The starting design is an 86-residue helical minibinder that rests its first two helices and a loop against the strands and loops of its target, a fimbrial isopeptide formation D2 domain-containing protein from Bacillota.

Target: MALINKLDNTASVTYGGNPINSNAVSTVLLLAPTLLKAVDKLTASIGDTLTYTVTVTNVGLNALTNLPFTDTIPAGATFVAGSFTVNGAAATPTVTSNTLTYTIPNIASLGTASIQFQVKVVGGTT

Starting binder: SNLSPADAAAQFLMEHMRFLLEMMLAEMDLSDPEQRREWEEIKEIFRERFREFLENVQAGGHELKGTIEEYLAEFERIIEEVDAAQ

Predicted structure:
């Protein structure tokens, strides 16, 4: 399926049997950033640590500023305090009901941000 | 056989970067030596951004079936096609 990246619009009227056209105007469509997520282990026991990596790519020509990030950790695992990094630097997310939230301050045009954090496997409730 | 999410993202980004290069080039006059230098700089910025994307994807543990060098070679062919079309 072809991607539509721009809308072009021109108006016209007919006078004396001839079309009279307006100027053209263009609107560039904003594209959502691309997200990829990976985990370091496909199998784990209770007590193991899992490392998640999320790669966020800005596909636009303008920087993305103050981009909200959210990750809801599934039941059976808990966030490891102090493990959250953005581009390798320590950062502090807000943790509420096993959901991480963090505002990414800046991703340059066509740039990438790498988010990494750990969870500990604690098992489900029965 | 199936395209991984990272390979799909790389292919999307290359296609989108082609569109952006075509759009920018369409507004330029390469007979002007200053704009010709600007165009070469734009292409180099896009090469750098795509390399950074691929390196971050690989470092993040996302599965890429192609190598970084294979993807960069494909992107270089895209840049050459954009140049040749204008």
């Amino acid at each position: 399926m072809a991607l539509i990246n721009k809308l072009d619009n021109t108006a016209s009227v007919t006078y004396g049997g001839n079309p009279i056209n307006s100027n053209a105007v263009s609107t560039v469509l904003l594209l959502a950033p691309t997200l990829l997520k990976a985990v370091d282990k496909l199998t784990a026991s209770i007590g193991d640590t899992l490392t998640y990596t999320v790669t966020v790519t800005n596909v636009g020509l303008n920087a993305l500023t103050n981009l909200p990030f959210t990750d809801t950790i599934p039941a059976g695992a808990t966030f490891v305090a102090g493990s959250f990094t953005v581009n390798g630097a320590a950062a502090t997310p807000t943790v509420t009901s096993n959901t991480l939230t963090y505002t990414i301050p800046n991703i340059a045009s066509l740039g990438t941000a790498s988010i990494q954090f750990q969870v500990k496997v604690v098992g489900g409730t029965t | 056989s199936n395209l991984s999410p990272a390979d799909a993202a790389a292919q999307f980004l290359m296609e989108h970067m082609r569109f952006l290069l075509e759009m920018m080039l369409a507004e330029m006059d390469l007979s002007d030596p200053e704009q010709r230098r600007e165009w070469e700089e734009i292409k180099e910025i896009f090469r750098e951004r795509f390399r950074e994307f691929l390196e971050n994807v690989q470092a993040g543990g996302h599965e890429l079936k192609g190598t970084i060098e294979e993807y960069l070679a494909e992107f270089e062919r895209i840049i050459e096609e954009v140049d040749a079309a204008q």

All structures and binding effects here are computed predictions, not laboratory measurements.

## Trial 1

Problem: Binder Ala6 and Gly60 graze the target, while loop residue His62 lies against target Leu36, Lys37 and Ala38 and hydrogen-bonds to Thr55. Indicate whether A6I, G60F and H62V together raise, lower or preserve predicted binding.

Solution: They lower it sharply, leaving no reliable pose. Valine may be too short to replace the histidine ring, though either other edit could contribute.

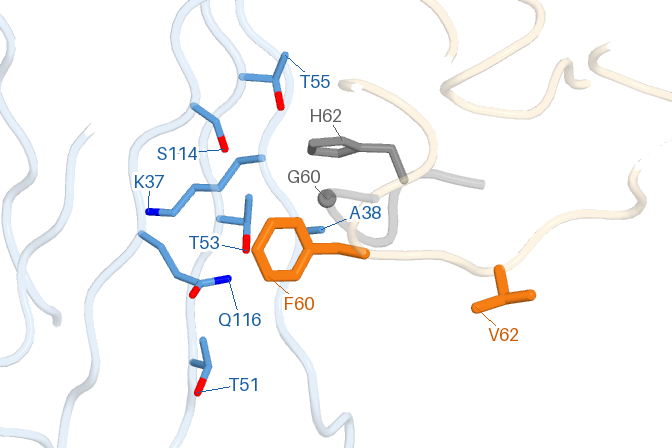
G60F and H62V overlaid on the earlier pose near target Ala38 and Thr55, with old side chains gray, new ones orange and target residues blue. Dashes in these pictures mark polar contacts in a single prediction; the description keeps to bonds found in a majority of the models.

## Trial 2

Problem: Met17, in binder helix 1, touches target Leu110. Would M17R disrupt binding?

Solution: No, it enhances predicted binding and is kept. Arginine still touches Leu110 and hydrogen-bonds to the backbones of target Asn58 and Leu110, probably tying the helix to both loops.

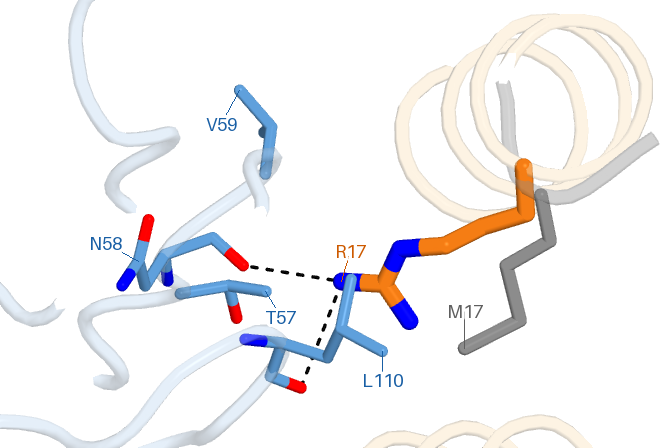
M17R near target Asn58 and Leu110.

## Trial 3

Problem: Binder His16 contacts target Asn5, Leu31 and Val59; binder Phe19 meets target Asn5 and Lys6; binder His62 bonds to target Thr55. Would H16N, F19Q and H62F be worth keeping?

Solution: Yes, predicted binding improves, and all three stay. Asn16 and Gln19 hydrogen-bond to target Asn5 and to the backbones of Val59 and Leu3, respectively. Phe62 keeps histidine's packing without its bond, while binder Arg17 loses some contacts. The amides plausibly suit the exposed loop backbone.

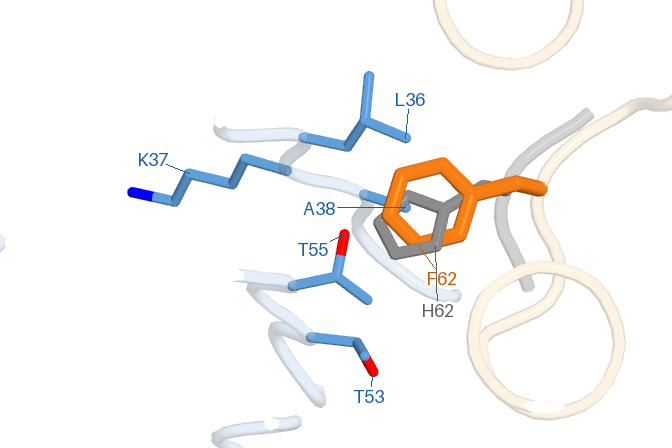
H62F near target Leu36, Lys37, Ala38 and Thr55.

## Trial 4

Problem: Asn56, in binder helix 2, rests on target Thr112. Does N56F raise, lower or preserve binding?

Solution: It greatly lowers predicted binding, and no dependable pose emerges. The ring may fit poorly in this particular design, but the contacts do not show why.

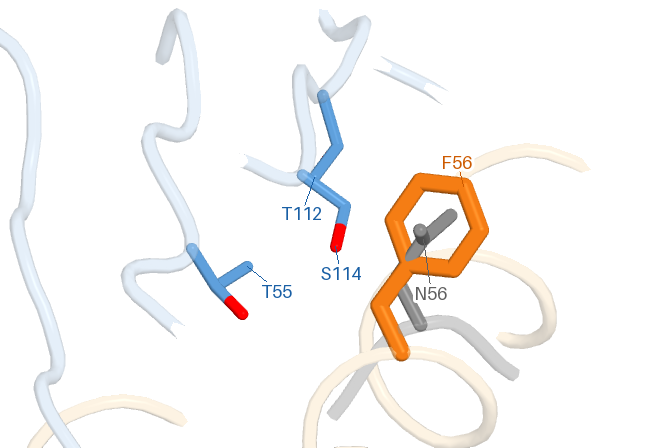
N56F near target Thr112 and Ser114.

## Trial 5

Problem: Binder Ala9 touches target Leu36, binder Asn56 touches target Thr112, and Ile68 in helix 3 makes no lasting contact. Would A9V, N56F and I68V disrupt binding?

Solution: No, they enhance modelled binding and are carried forward. Val9 stays on Leu36, Phe56 spans target Asn87, Thr112 and Ser114, and binder Phe12 gains target Thr34. Since N56F fares badly alone, one or both valines apparently help accommodate the ring.

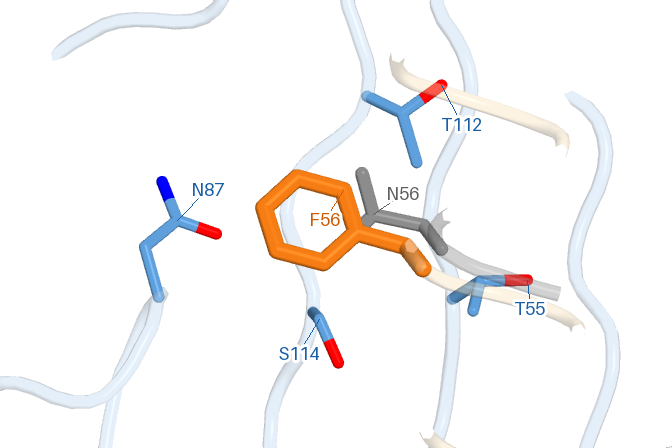
N56F near target Asn87, Thr112 and Ser114.

## Trial 6

Problem: Target Leu36 meets binder Val9, Phe53 and, faintly, Ala6; Phe53 also covers target Thr57. Are A6M, V9L and F53H worth adopting?

Solution: No, predicted binding declines steeply, with no trustworthy pose. Crowding around Leu36, or a more polar ring there, could be responsible.

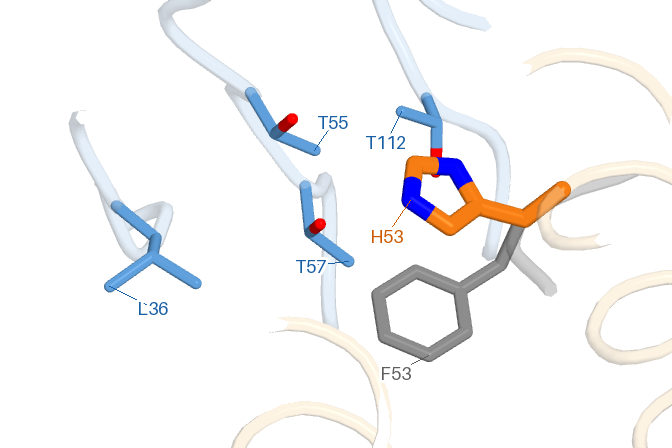
F53H near target Leu36 and Thr57.

## Trial 7

Problem: Glu69, in binder helix 3, has no consistent target contact. Indicate whether E69D raises, lowers or preserves predicted binding.

Solution: It roughly preserves it and is not kept. Aspartate retains the charge and likewise stays off the interface. Binder Phe53 loses target Thr57 without evident cost.

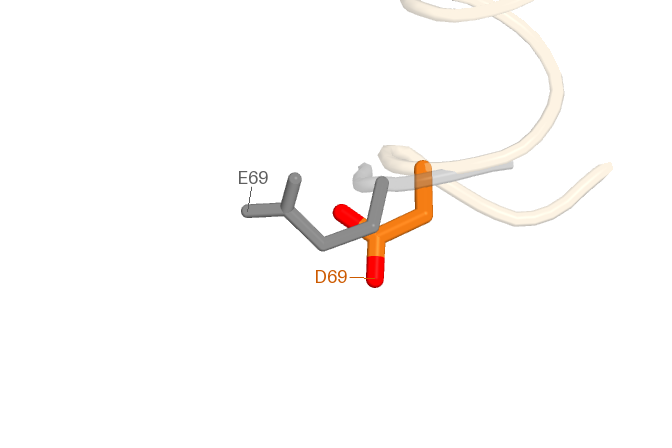
E69D, with no target residue close enough to draw.

## Trial 8

Problem: Glu22, in binder helix 1, has no regular target partner. Would E22Q disrupt binding?

Solution: No, predicted binding looks undisturbed. Glutamine finds no partner either, suggesting this charge matters little. The best design so far retains Glu22.

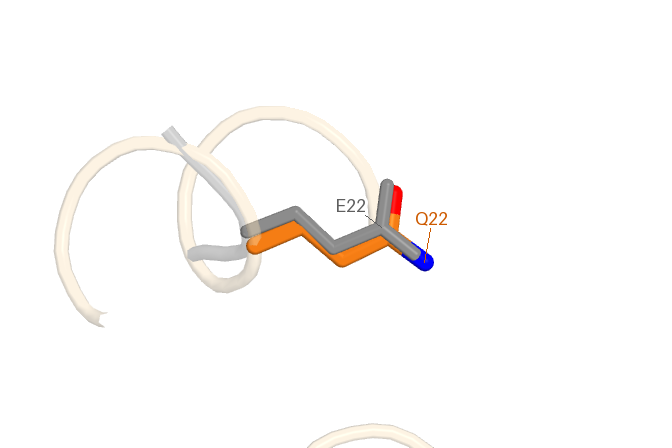
E22Q, with no target residue nearby.

## Trial 9

Problem: Binder Asn16 bonds to target Val59's backbone, binder Phe46 touches target Leu110, and binder Val57 skims target Leu36 and Thr55. If adopted, would N16F, F46V and V57W be worth keeping?

Solution: No, computed binding falls heavily and the pose is uncertain. A lost hydrogen bond, thinner packing and tryptophan's bulk are all possible causes.

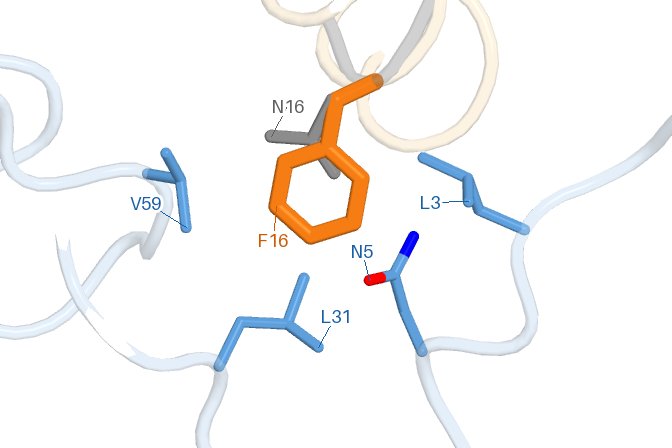
N16F overlaid on the earlier pose near target Asn5 and Val59.

## Trial 10

Problem: Binder Pro5 grazes target Leu36, and binder Leu13 meets target Thr57. Binder Arg49 touches target Leu110 and bonds to Ser109's backbone. Do P5Y, L13P and R49E raise, lower or preserve binding?

Solution: They lower predicted binding drastically, with no convincing placement. Proline likely distorts helix 1, and glutamate cannot donate arginine's hydrogen bond.

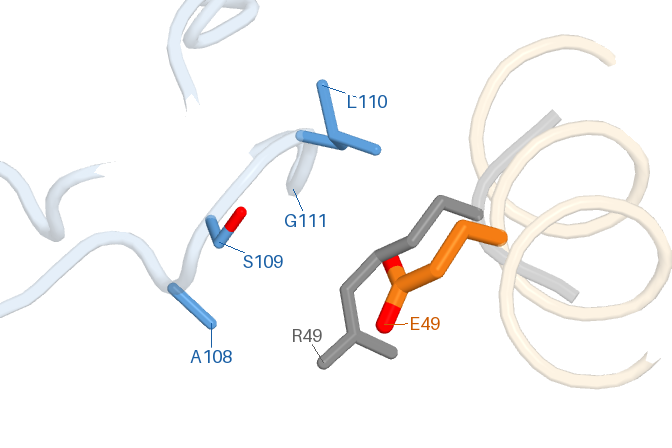
R49E overlaid on the earlier pose near target Ser109 and Leu110.

## Trial 11

Problem: Binder Phe12 covers target Leu3, Thr34 and Val59, while binder Phe56 and Phe62 lie across the strands. Would F12Y, F56Y and F62L disrupt binding?

Solution: Yes, predicted binding weakens. On the target, Tyr12 keeps only Thr34, Tyr56 loses Asn87, and Leu62 keeps only Leu36 and Ala38. The reduced packing probably outweighs contacts gained elsewhere.

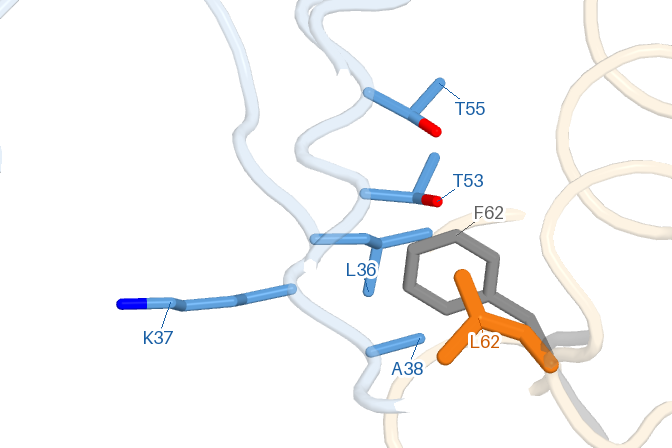
F62L near target Leu36 and Ala38.

## Trial 12

Problem: Binder Leu13 and Phe46 touch target Thr57 and Leu110, respectively; binder Glu15 brushes target Met1 and Ala2. Would L13E, E15L and F46S be worth keeping?

Solution: No, modelled binding declines severely, leaving the pose unresolved. Turning two hydrophobic contacts polar is a plausible cause.

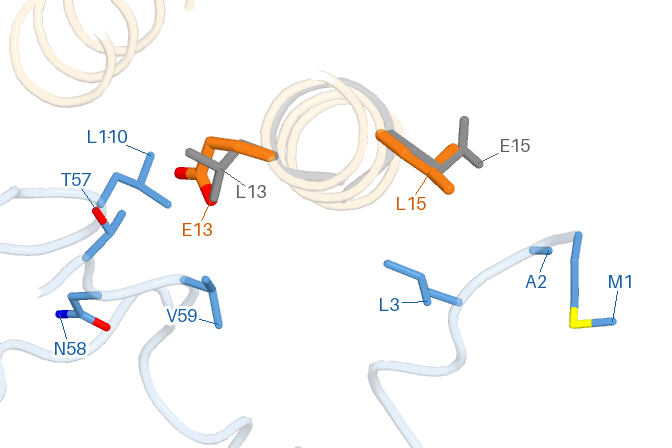
L13E and E15L overlaid on the earlier pose near target Met1, Ala2 and Thr57.

## Trial 13

Problem: Binder Arg17 bonds to target Leu110's backbone, binder Leu20 meets target Asn5 and Leu61, and binder Phe62 covers the strands. Indicate whether R17L, L20G and F62L raise, lower or preserve predicted binding.

Solution: They lower it greatly, without a reliable pose. Leucine cannot form arginine's bond, and glycine removes packing and may loosen the helix.

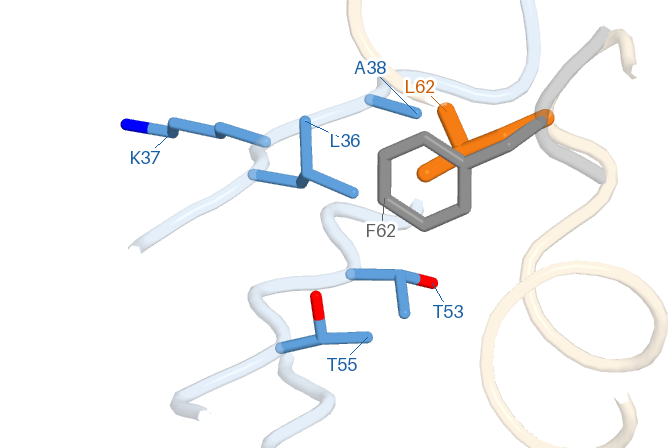
F62L overlaid on the earlier pose near target Leu36 and Thr55.

## Trial 14

Problem: Binder Val9 touches target Leu36, while binder Asn16 and Arg49 bond to the target backbone. Would V9F, N16W and R49I disrupt binding?

Solution: Yes, predicted binding suffers badly, and no clear pose remains. The rings may crowd the interface while both bonds are likely lost.

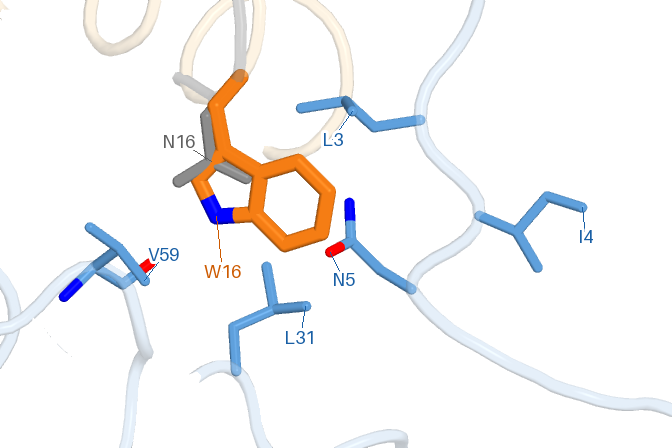
N16W overlaid on the earlier pose near target Leu3, Asn5 and Val59.

## Trial 15

Problem: Met23, in binder helix 1, lies against target Lys6. Is M23E worth adopting?

Solution: No, predicted binding drops steeply, with no dependable pose. Although glutamate could pair with lysine, this site seems to prefer methionine's nonpolar packing.

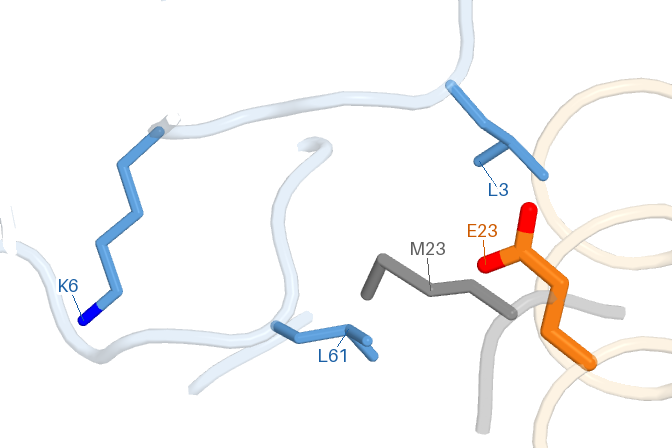
M23E near target Leu3, Lys6 and Leu61.

## Trial 16

Problem: Binder Phe62 covers target Leu36, Lys37, Ala38, Thr53 and Thr55. Does F62H raise, lower or preserve binding?

Solution: It lowers predicted binding. Histidine regains the Thr55 hydrogen bond but packs less widely, and binder Phe56 loses target Asn87. This isolated reversal suggests that broad nonpolar coverage outweighs the bond.

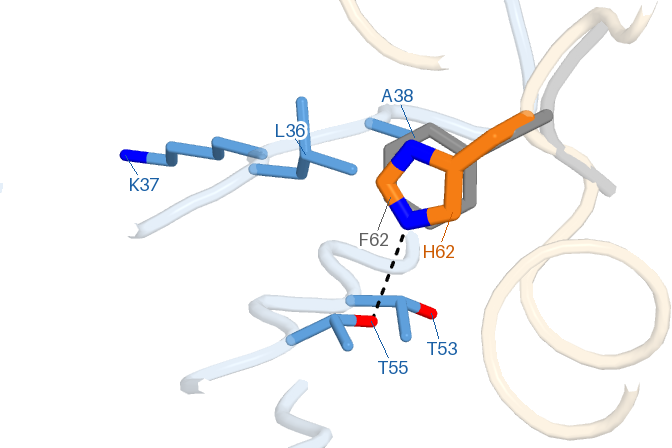
F62H near target Thr53 and Thr55.

## Trial 17

Problem: Binder Val9 and Phe62 share target Leu36, and binder Phe56 reaches target Asn87. Would V9L, F56H and F62A disrupt binding?

Solution: Yes, computed binding weakens. Leu9 shifts to target Thr34, His56 bonds to target Ser114 but leaves Asn87, and Ala62 scarcely reaches the strands. Losing that ring and several helix 1 contacts probably outweighs the new bond.

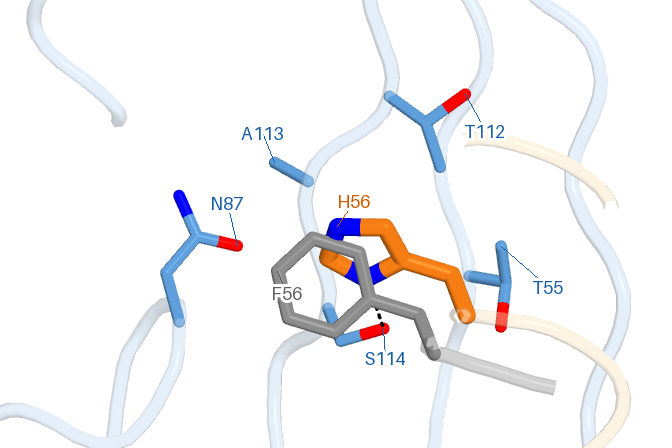
F56H near target Thr112, Ala113 and Ser114.

## Trial 18

Problem: Binder Asn16 bonds to target Val59, binder Phe62 covers the strands, and Ile78 in helix 3 lacks steady contact. Would N16R, F62H and I78V be worth keeping?

Solution: No, predicted binding declines. Arg16 touches Val59 without the bond, His62 bonds to target Thr55, and Val78 stays uninvolved. F62H is unfavorable alone, so the others' share is unclear.

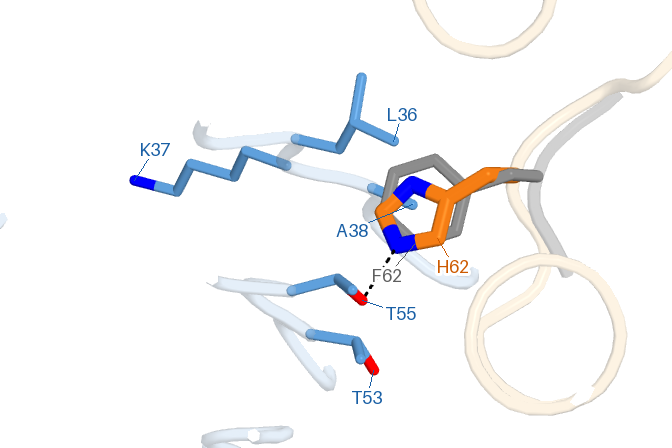
F62H near target Leu36 and Thr55.

## Trial 19

Problem: Binder Ala6 skims target Leu36, binder Leu13 touches target Thr57, and binder Glu52 bonds to target Thr112's backbone. Indicate whether A6L, L13I and E52D raise, lower or preserve predicted binding.

Solution: They lower it sharply, leaving placement uncertain. Aspartate may fall short of the backbone, while added bulk or altered branching could upset helix 1's fit.

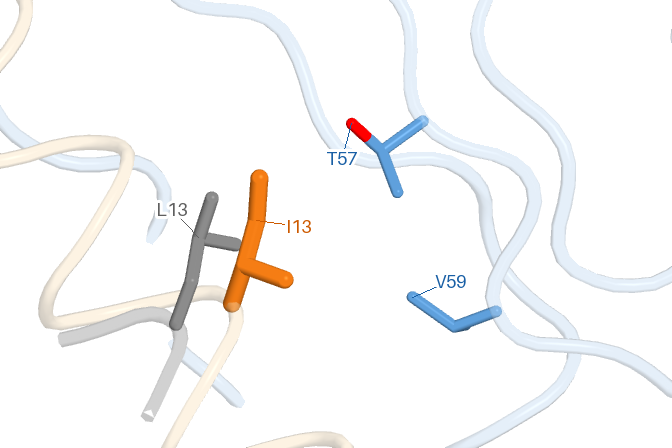
L13I near target Thr57 and Val59.

## What the predictions favor

The overall best design comes from trial 5 and carries A9V, H16N, M17R, F19Q, N56F, H62F and I68V. Its interface is confidently modelled, and its predicted binding is far better than the starting design's.

Final binder: SNLSPADAVAQFLMENRRQLLEMMLAEMDLSDPEQRREWEEIKEIFRERFREFLEFVQAGGFELKGTVEEYLAEFERIIEEVDAAQ

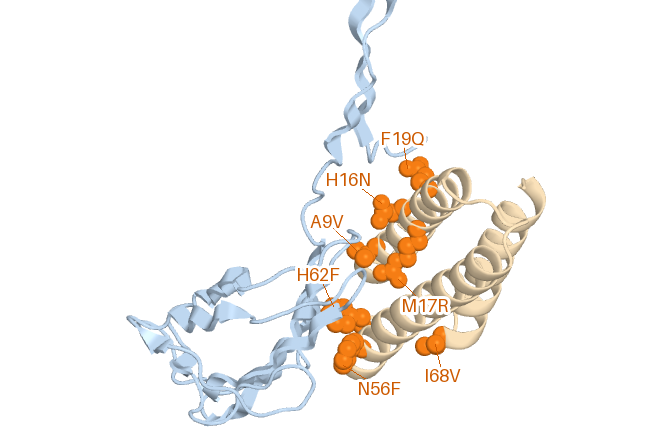
The final complex, with the target pale blue, the binder pale orange and changed side chains as orange spheres.

Over the target's strands, the predictions favor nonpolar binder side chains: Val9, Leu13 and phenylalanines at 12, 53, 56 and 62. Phe62 has the most direct support, while Phe56 is favored only alongside its accompanying edits. Binder Leu20, Met23, Met24 and Phe46 extend the packing to target Lys6, Leu61 and Leu110.

Along exposed target backbone, the predictions favor hydrogen-bonding side chains of suitable reach: amides at binder positions 16 and 19, arginines at 17 and 49, and glutamate at 52. Of these, only Arg17 is tested alone.

They disfavor glutamate at binder position 23 and histidine at 62. Combined edits also caution against smaller residues at 62, bulky ones at 16, polar replacements for hydrophobic contacts, and proline or glycine within helix 1.